A tryptophan on a surface loop is the most distinctive residue of this site on the translocation protein TolB from Klebsiella. Around it lie arginines, a glutamate and small polar residues. The binder is an antibody Fv, numbered sequentially along each chain rather than by an antibody convention.

Target sequence: MAFALSKTGSLNLYVMDLGSGQIRQVTNGRSNNTEPSWFPDSQNLAFTSDQAGRPQVYKVNINGGTPQRITWEGSQNQDADVSADGKTMVMVSSAGGQQHIAKQDLETGGVQVLSSTFFRRNAKSGT

Starting design: VH: EVQLQQSGAELVKPGASVKLSCTASGFTYTIPYIHWVKQRPEKGLEWIGRINIKIGSAKYDPKFQDKATITADTSSNTAYLQLSSLTSEDTAVYYCAGQSQDALKYWGQGTTLTVSS VL: DIQMTQSPASLSASVGETVTITCRASGNIYKALAWYQQKQGKSPQLLVYNSDNLADGVPSRFSGSGSGTQYSLKINSLQPEDFGSYYCQHNDDPPFTFGGGTKLEIK

Predicted complex (target, then binder):
Amino acid sequence: MAFALSKTGSLNLYVMDLGSGQIRQVTNGRSNNTEPSWFPDSQNLAFTSDQAGRPQVYKVNINGGTPQRITWEGSQNQDADVSADGKTMVMVSSAGGQQHIAKQDLETGGVQVLSSTFFRRNAKSGT
Amino acid sequence: EVQLQQSGAELVKPGASVKLSCTASGFTYTIPYIHWVKQRPEKGLEWIGRINIKIGSAKYDPKFQDKATITADTSSNTAYLQLSSLTSEDTAVYYCAGQSQDALKYWGQGTTLTVSS
Amino acid sequence: DIQMTQSPASLSASVGETVTITCRASGNIYKALAWYQQKQGKSPQLLVYNSDNLADGVPSRFSGSGSGTQYSLKINSLQPEDFGSYYCQHNDDPPFTFGGGTKLEIK
């Protein structure tokens, strides 16, 4: 289980081993690191960080290492949800002052807009 | 490790077109964006645009929108910069640069373009 | 589109001195700013990203700072290899414009 806590005056990511209950810190530093989403490998997390200025999505190995930025399209990207096969993610993306839902291919970096920023009226099909 | 090799110097006449190349090795190590940068001595560095080399999607500075076309050949890991309707203002060194993290970490050696009548 | 104003355009200094180069953005770039060094006849080299993070292998005498619209590169205790040109670039939203550059010369 992964979650964000504010132990040092900024939000950082922690993981809990559900068998032992052990908790360890995954990210550190002065940026706010929130909204974790697991890759299917159970070794990596996608998360939202403001370390680049405005929020962007990063990837980190739970056993340590430097987080790597994985969103490069749009001025802000946040709240990523990694697909079950680990090949795509969906996120809230901003460009030109407008937010929309976007899907990113994690191998190529290609981004596809899935919904408009003005919301389709009651498009509740679960897509 | 990422390395960028650019094509050789070009001497061309006004009104012609030219296509410069930049071949990446190790590029899949990082995110697949190649940027193009123009440098004239009196104007410093100017960002032209970038391309996602894997899907061919390019973005441009508006002031280069009608001058430059950026394309890619994924099978050879090569990005191209085509410049049209050349004038003396296009005489410059052109760099390709590979994006890593939040900046341009990897730079090609530059290609000198001279537009002369 | 964001324009970067870099100052000074040129600067003379002696080895061992401390210098500061500044960039001003025409609007908030949220610390999305990089600094590059370019030596005569060579390609640019990354020094700093995200306003204040040193790139790998860059000596600690280099430091970046700033937020909002105002950013600085400081070089403490100049070394002979530090002479050359310096450029800032924002990378918030395209176009990712450069500052006009600063030529740092030996006095």
């Amino acid at each position: 289980m992964a979650f964000a806590l504010s132990k040092t005056g900024s939000l950082n990511l922690y993981v809990m081993d559900l068998g032992s209950g052990q908790i360890r810190q995954v990210t550190n530093g002065r940026s706010n690191n929130t909204e974790p989403s697991w890759f299917p490998d159970s070794q990596n997390l996608a998360f939202t960080s403001d370390q680049a200025g405005r929020p962007q999505v990063y990837k980190v190995n739970i056993n340590g290492g430097t987080p790597q930025r994985i969103t490069w399209e749009g001025s802000q990207n946040q709240d990523a949800d990694v697909s079950a096969d680990g090949k795509t993610m969906v996120m809230v993306s901003s460009a030109g002052g407008q937010q929309h839902i976007a899907k990113q291919d994690l191998e190529t970096g290609g981004v596809q807009v899935l919904s408009s920023t003005f919301f389709r009226r009651n498009a509740k099909s679960g897509t | 490790e990422v390395q960028l090799q650019q094509s050789g110097a070009e001497l061309v006449k006004p009104g012609a077109s030219v296509k410069l190349s930049c071949t990446a090795s190790g590029f899949t190590y990082t995110i697949p964006y190649i940027h193009w940068v123009k440098q004239r001595p009196e104007k410093g560095l100017e960002w032209i645009g970038r391309i996602n080399i894997k899907i061919g999607s390019a973005k441009y500075d508006p002031k280069f929108q009608d001058k430059a076309t950026i394309t890619a050949d994924t099978s050879s890991n090569t990005a191209y910069l085509q410049l049209s309707s050349l004038t003396s203002e296009d005489t410059a060194v052109y760099y390709c640069a590979g994006q890593s993290q939040d900046a341009l970490k990897y730079w090609g050696q530059g290609t000198t373009l001279t537009v002369s009548s | 589109d964001i324009q970067m104003t870099q100052s000074p355009a040129s600067l003379s200094a002696s080895v061992g001195e401390t210098v500061t180069i500044t960039c001003r953005a025409s609007g908030n770039i949220y610390k999305a700013l990089a600094w590059y060094q370019q030596k005569q006849g060579k390609s640019p080299q990354l020094l700093v990203y995200n306003s204040d993070n040193l790139a790998d292998g860059v000596p600690s005498r280099f430091s970046g700072s700033g937020s909002g619209t105002q950013y600085s590169l400081k070089i403490n205790s100049l070394q002979p290899e530090d002479f050359g040109s310096y450029y800032c670039q924002h990378n918030d939203d395209p176009p990712f414009t450069f500052g006009g550059g600063t030529k740092l010369e030996i006095k």

Every structure and every change in binding described here is computed, not measured. Each variant is compared with the parent, meaning the best design so far.

Heavy-chain Q99, in CDR-H3, rests against that tryptophan, target W72. Does the Q99L variant bind better or worse than the parent?

Far better, by prediction, and it becomes the parent. Leucine lies against the same ring. The likely gain comes from covering an aromatic surface with hydrocarbon instead of an amide that would rather stay hydrated.

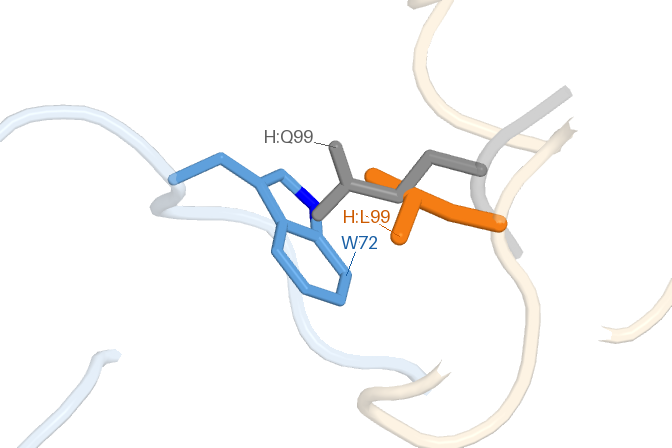
Heavy-chain Q99L beside target W72, with the old side chain gray, the new one orange and target residues blue. The close-ups each come from a single predicted structure, whose polar contacts are dashed; the description keeps to bonds found in a majority of the models.

Heavy-chain P32, in CDR-H1, only grazes target T108. Does P32Y cost any binding?

Yes, the predicted loss is large. The variant has no reliable docked position, so its contacts cannot be read. Proline may hold the loop in shape, or tyrosine may be too big.

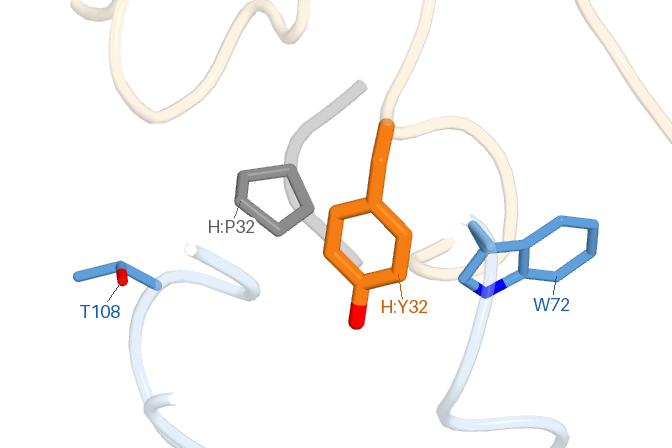
Heavy-chain P32Y with target W72 and T108.

Heavy-chain R50, in CDR-H2, forms a salt bridge with target E73 and a hydrogen bond to the backbone of W72. Is the R50I variant a worse binder than the parent?

Yes, it is predicted to bind worse. Isoleucine makes no lasting contact with the target. Shorter and uncharged, it can replace neither polar interaction, which probably explains the drop.

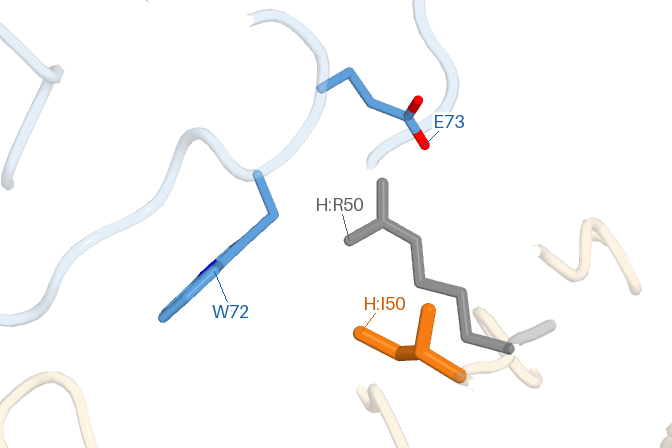
Heavy-chain R50I with target W72 and E73.

Light-chain N53, in CDR-L2, has no consistent contact with the target. Should N53Y be a priority?

Yes, predicted binding rises, and this variant becomes the parent. Tyrosine lies against target R30 and Q51. Its ring apparently spans a gap that asparagine cannot, offering a flat face to these long side chains.

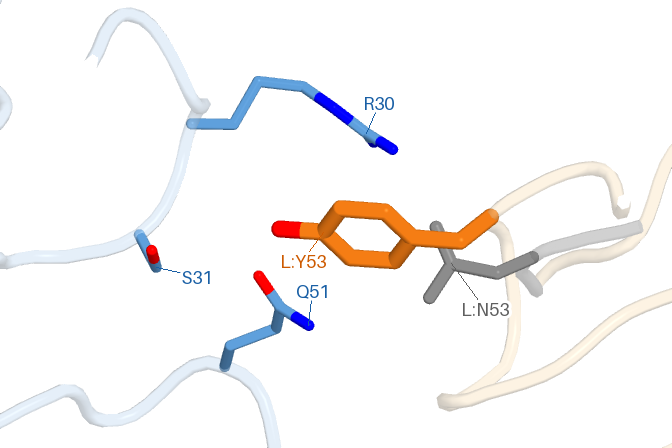
Light-chain N53Y with target R30, S31 and Q51.

Heavy-chain I55, in CDR-H2, sits against target T108, while heavy-chain Q101, in CDR-H3, brushes target T66 and P67. Is binding weaker or stronger with I55Y and Q101W together?

Much weaker, as modelled, and no trustworthy arrangement of the complex emerges. Both mutations add aromatic bulk, so crowding is plausible, but neither can be blamed individually.

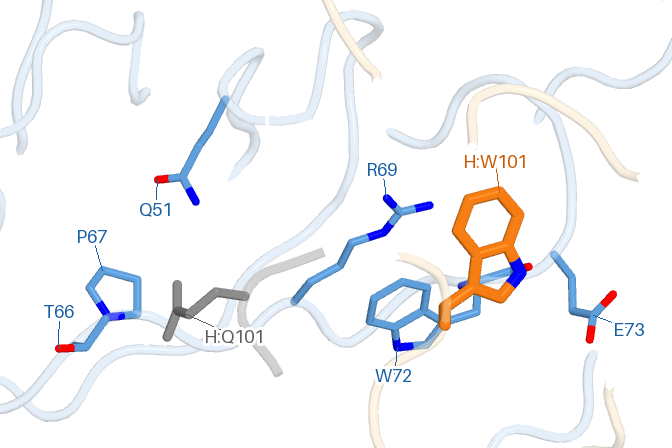
Heavy-chain Q101W, laid onto the parent's pose, with target Q51, T66, P67, R69, W72 and E73.

In CDR-H3, heavy-chain L99 touches target W72. Heavy-chain D102 hydrogen-bonds to target Q51 and Y58, leans on Y58 and forms a salt bridge with R69. Does a variant with L99W and D102E bind better or worse?

Worse, in the prediction. W99 still meets W72. E102 keeps the hydrogen bond to Y58 and lies against target A52, Y58 and R69, but lacks the Q51 bond and the salt bridge. Either larger side chain could be responsible, and this variant alone cannot say which.

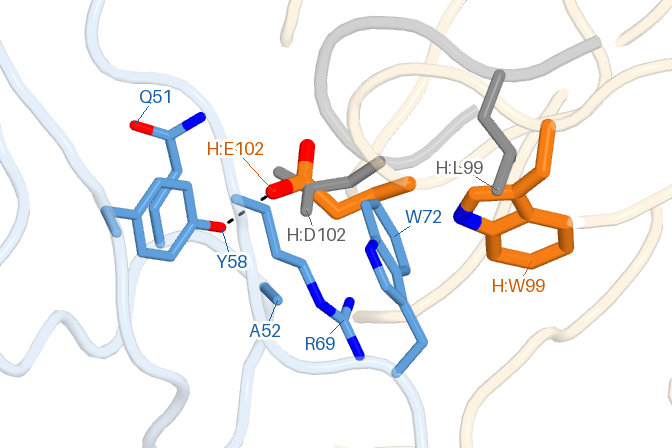
Heavy-chain L99W and D102E with target Q51, A52, Y58, R69 and W72.

Light-chain D93, in CDR-L3, forms a salt bridge with target R54. Is there a price for D93N?

Yes, computed binding falls. The binder shifts, leaving N93 against target A95. Light-chain Y30 now reaches target G97, and light-chain N50 bonds to target R54 and the A52 backbone. Meanwhile, heavy-chain R50 loses its bond to the W72 backbone, and heavy-chain D102 its bonds to Q51 and Y58. Asparagine has nearly the shape of aspartate, so the charge probably helps hold the whole Fv in position.

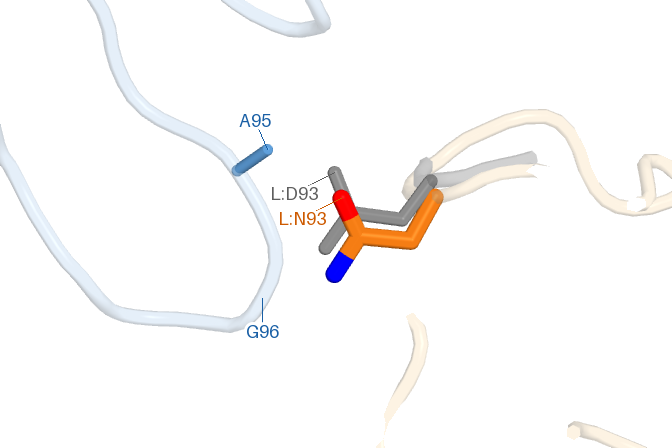
Light-chain D93N, with the parent laid onto the new pose, near target A95 and G96.

Heavy-chain D102 has its polar links to target Q51, Y58 and R69. Does D102E on its own make a worse binder?

No, predicted binding is about the same, and the parent stays. Glutamate keeps the Y58 hydrogen bond and lies against Y58, R69 and W72, which may offset the missing Q51 bond and salt bridge. This points to L99W as the likelier liability in the earlier pair, perhaps because tryptophan is too bulky there.

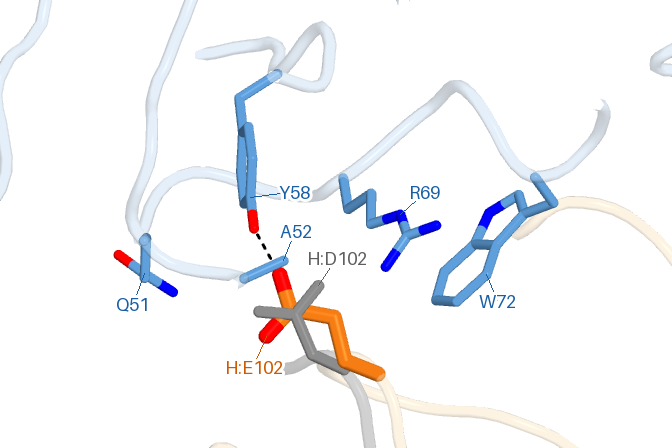
Heavy-chain D102E with target Q51, A52, Y58, R69 and W72.

Neither heavy-chain S57, in CDR-H2, nor light-chain F96, in CDR-L3, touches the target consistently. Does the combination of S57K and F96W deserve priority?

Yes, binding is expected to improve, and both mutations pass into the new parent. W96 reaches target W72, K57 remains out of steady contact, and light-chain D93 gains a hydrogen bond to target S75. The larger ring is an attractive explanation, but neither mutation is tested alone, and lysine could act indirectly.

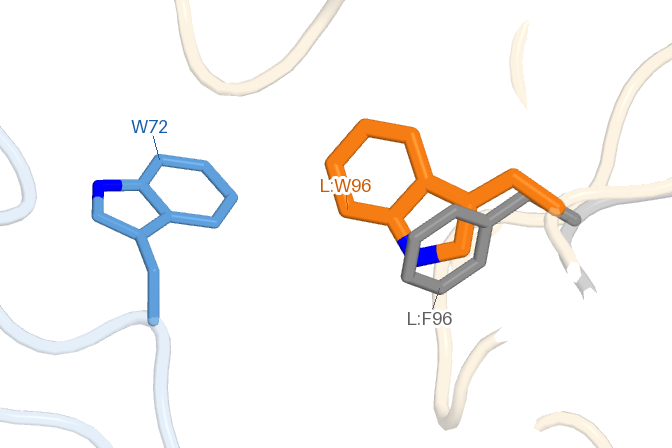
Light-chain F96W with target W72.

Heavy-chain K54, in CDR-H2, rests on target T108. Light-chain D52, in CDR-L2, holds target R30 through a salt bridge and a backbone hydrogen bond. Weaker or stronger with K54N and D52E?

Weaker, by prediction. N54 still touches T108 and E52 keeps the salt bridge, but the backbone bond goes. Light-chain Y53 also loses R30, and heavy-chain I55 slides from target T108 to G110. The fit seems disturbed around both mutations, so the cost cannot be assigned to one.

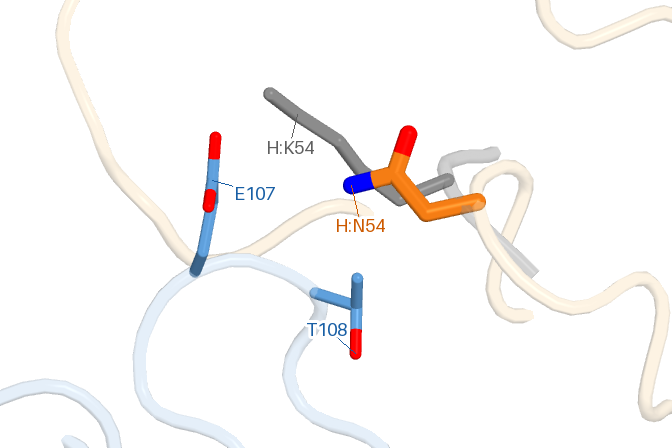
Heavy-chain K54N with target E107 and T108.

Light-chain D92, in CDR-L3, also pairs with target R54. Would the D92E variant bind better or worse than the parent?

It is predicted to bind worse. E92 keeps the salt bridge, but neighboring D93 loses both its own bridge to R54 and its hydrogen bond to target S75. The extra methylene probably upsets the spacing that lets the aspartates share the arginine.

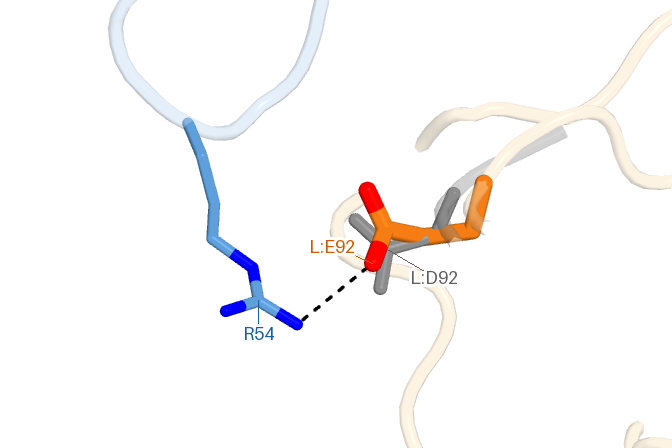
Light-chain D92E with target R54.

Heavy-chain I55 lies against target T108. Does I55V give up any binding?

No, modelled binding holds about level, and the parent is kept. Valine touches T108 too, suggesting that the smaller branched side chain is enough for this contact.

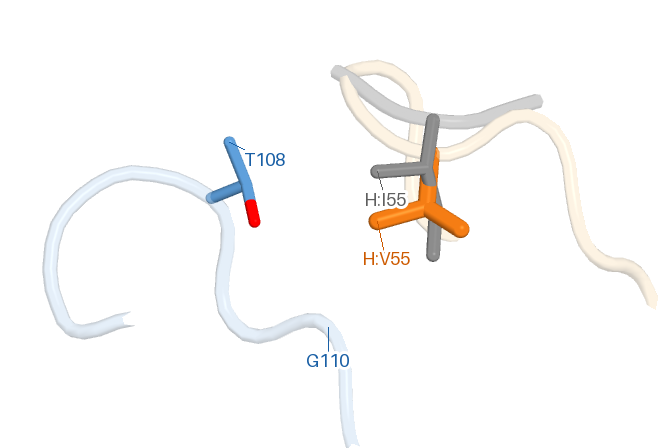
Heavy-chain I55V with target T108 and G110.

Heavy-chain L99 covers target W72, and light-chain Y53 lies on target R30 and Q51. Is the binder worse after L99Q and Y53N, which restore the starting residues?

Yes, far worse in the prediction. Q99 still touches W72, but N53 falls out of contact. Heavy-chain Q101 picks up target Q68 and the R69 backbone, while heavy-chain D102 lets go of Q51 and Y58. The individual shares are unknown, though the result agrees with the earlier separate gains from leucine and tyrosine.

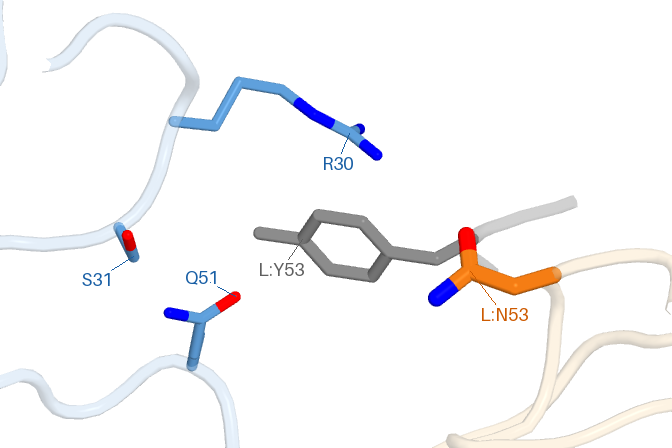
Light-chain Y53N with target R30, S31 and Q51.

Heavy-chain T30, in CDR-H1, touches target Q68, and light-chain A32, in CDR-L1, just skims target A52. Is a variant with T30S and A32I one to prioritize?

No, predicted binding falls. S30 loses Q68, I32 settles against target A52, and light-chain D93 loses its bond to target S75. Either removing threonine's methyl group or wedging in isoleucine could account for the decline.

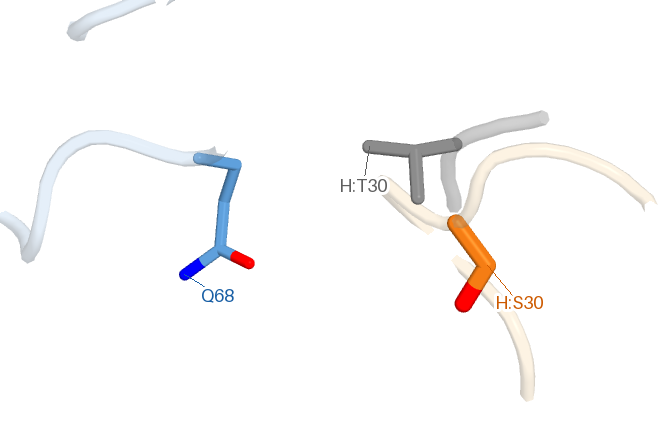
Heavy-chain T30S with target Q68.

The best design overall carries heavy-chain Q99L and S57K with light-chain N53Y and F96W. It is predicted to bind far better than the start, with a confidently modelled interface.

Final design: VH: EVQLQQSGAELVKPGASVKLSCTASGFTYTIPYIHWVKQRPEKGLEWIGRINIKIGKAKYDPKFQDKATITADTSSNTAYLQLSSLTSEDTAVYYCAGLSQDALKYWGQGTTLTVSS VL: DIQMTQSPASLSASVGETVTITCRASGNIYKALAWYQQKQGKSPQLLVYNSDYLADGVPSRFSGSGSGTQYSLKINSLQPEDFGSYYCQHNDDPPWTFGGGTKLEIK

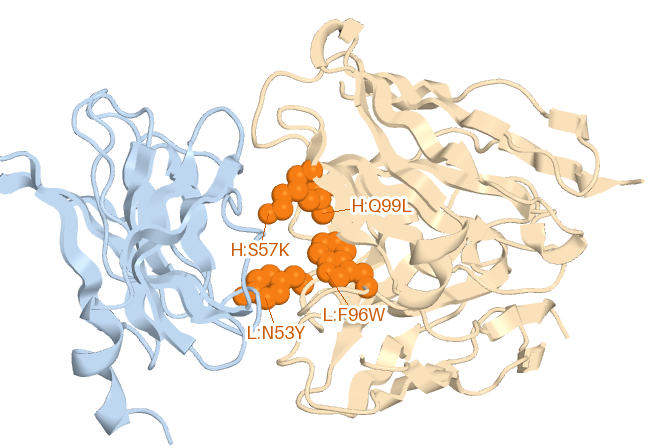
The final complex, with the target pale blue, the binder pale orange and side chains that differ from the start as orange spheres.

What does this target want from a binder?

The predictions favor nonpolar cover for target W72. Leucine at heavy-chain 99 gives the clearest gain, alongside heavy-chain Y33 and, less certainly, light-chain W96. They also favor tyrosine at light-chain 53, against target R30 and Q51.

Around these contacts, the models favor matched charges of the right length: arginine at heavy-chain 50 for target E73, and aspartates at light-chain 92 and 93 for target R54. Light-chain D52, paired with target R30, looks worth keeping, though it is never changed alone. There is more latitude at heavy-chain 102, where aspartate or glutamate serves target Y58, and at heavy-chain 55, where isoleucine or valine serves target T108.

The predictions argue against removing the charge at heavy-chain 50 or light-chain 93, lengthening light-chain D92, or replacing heavy-chain P32 with tyrosine. They also discourage tryptophan at heavy-chain 99 and aromatics at heavy-chain 55 and 101 together. In these models, a larger side chain can pay off where it reaches uncovered target surface, but is risky where the binder already touches.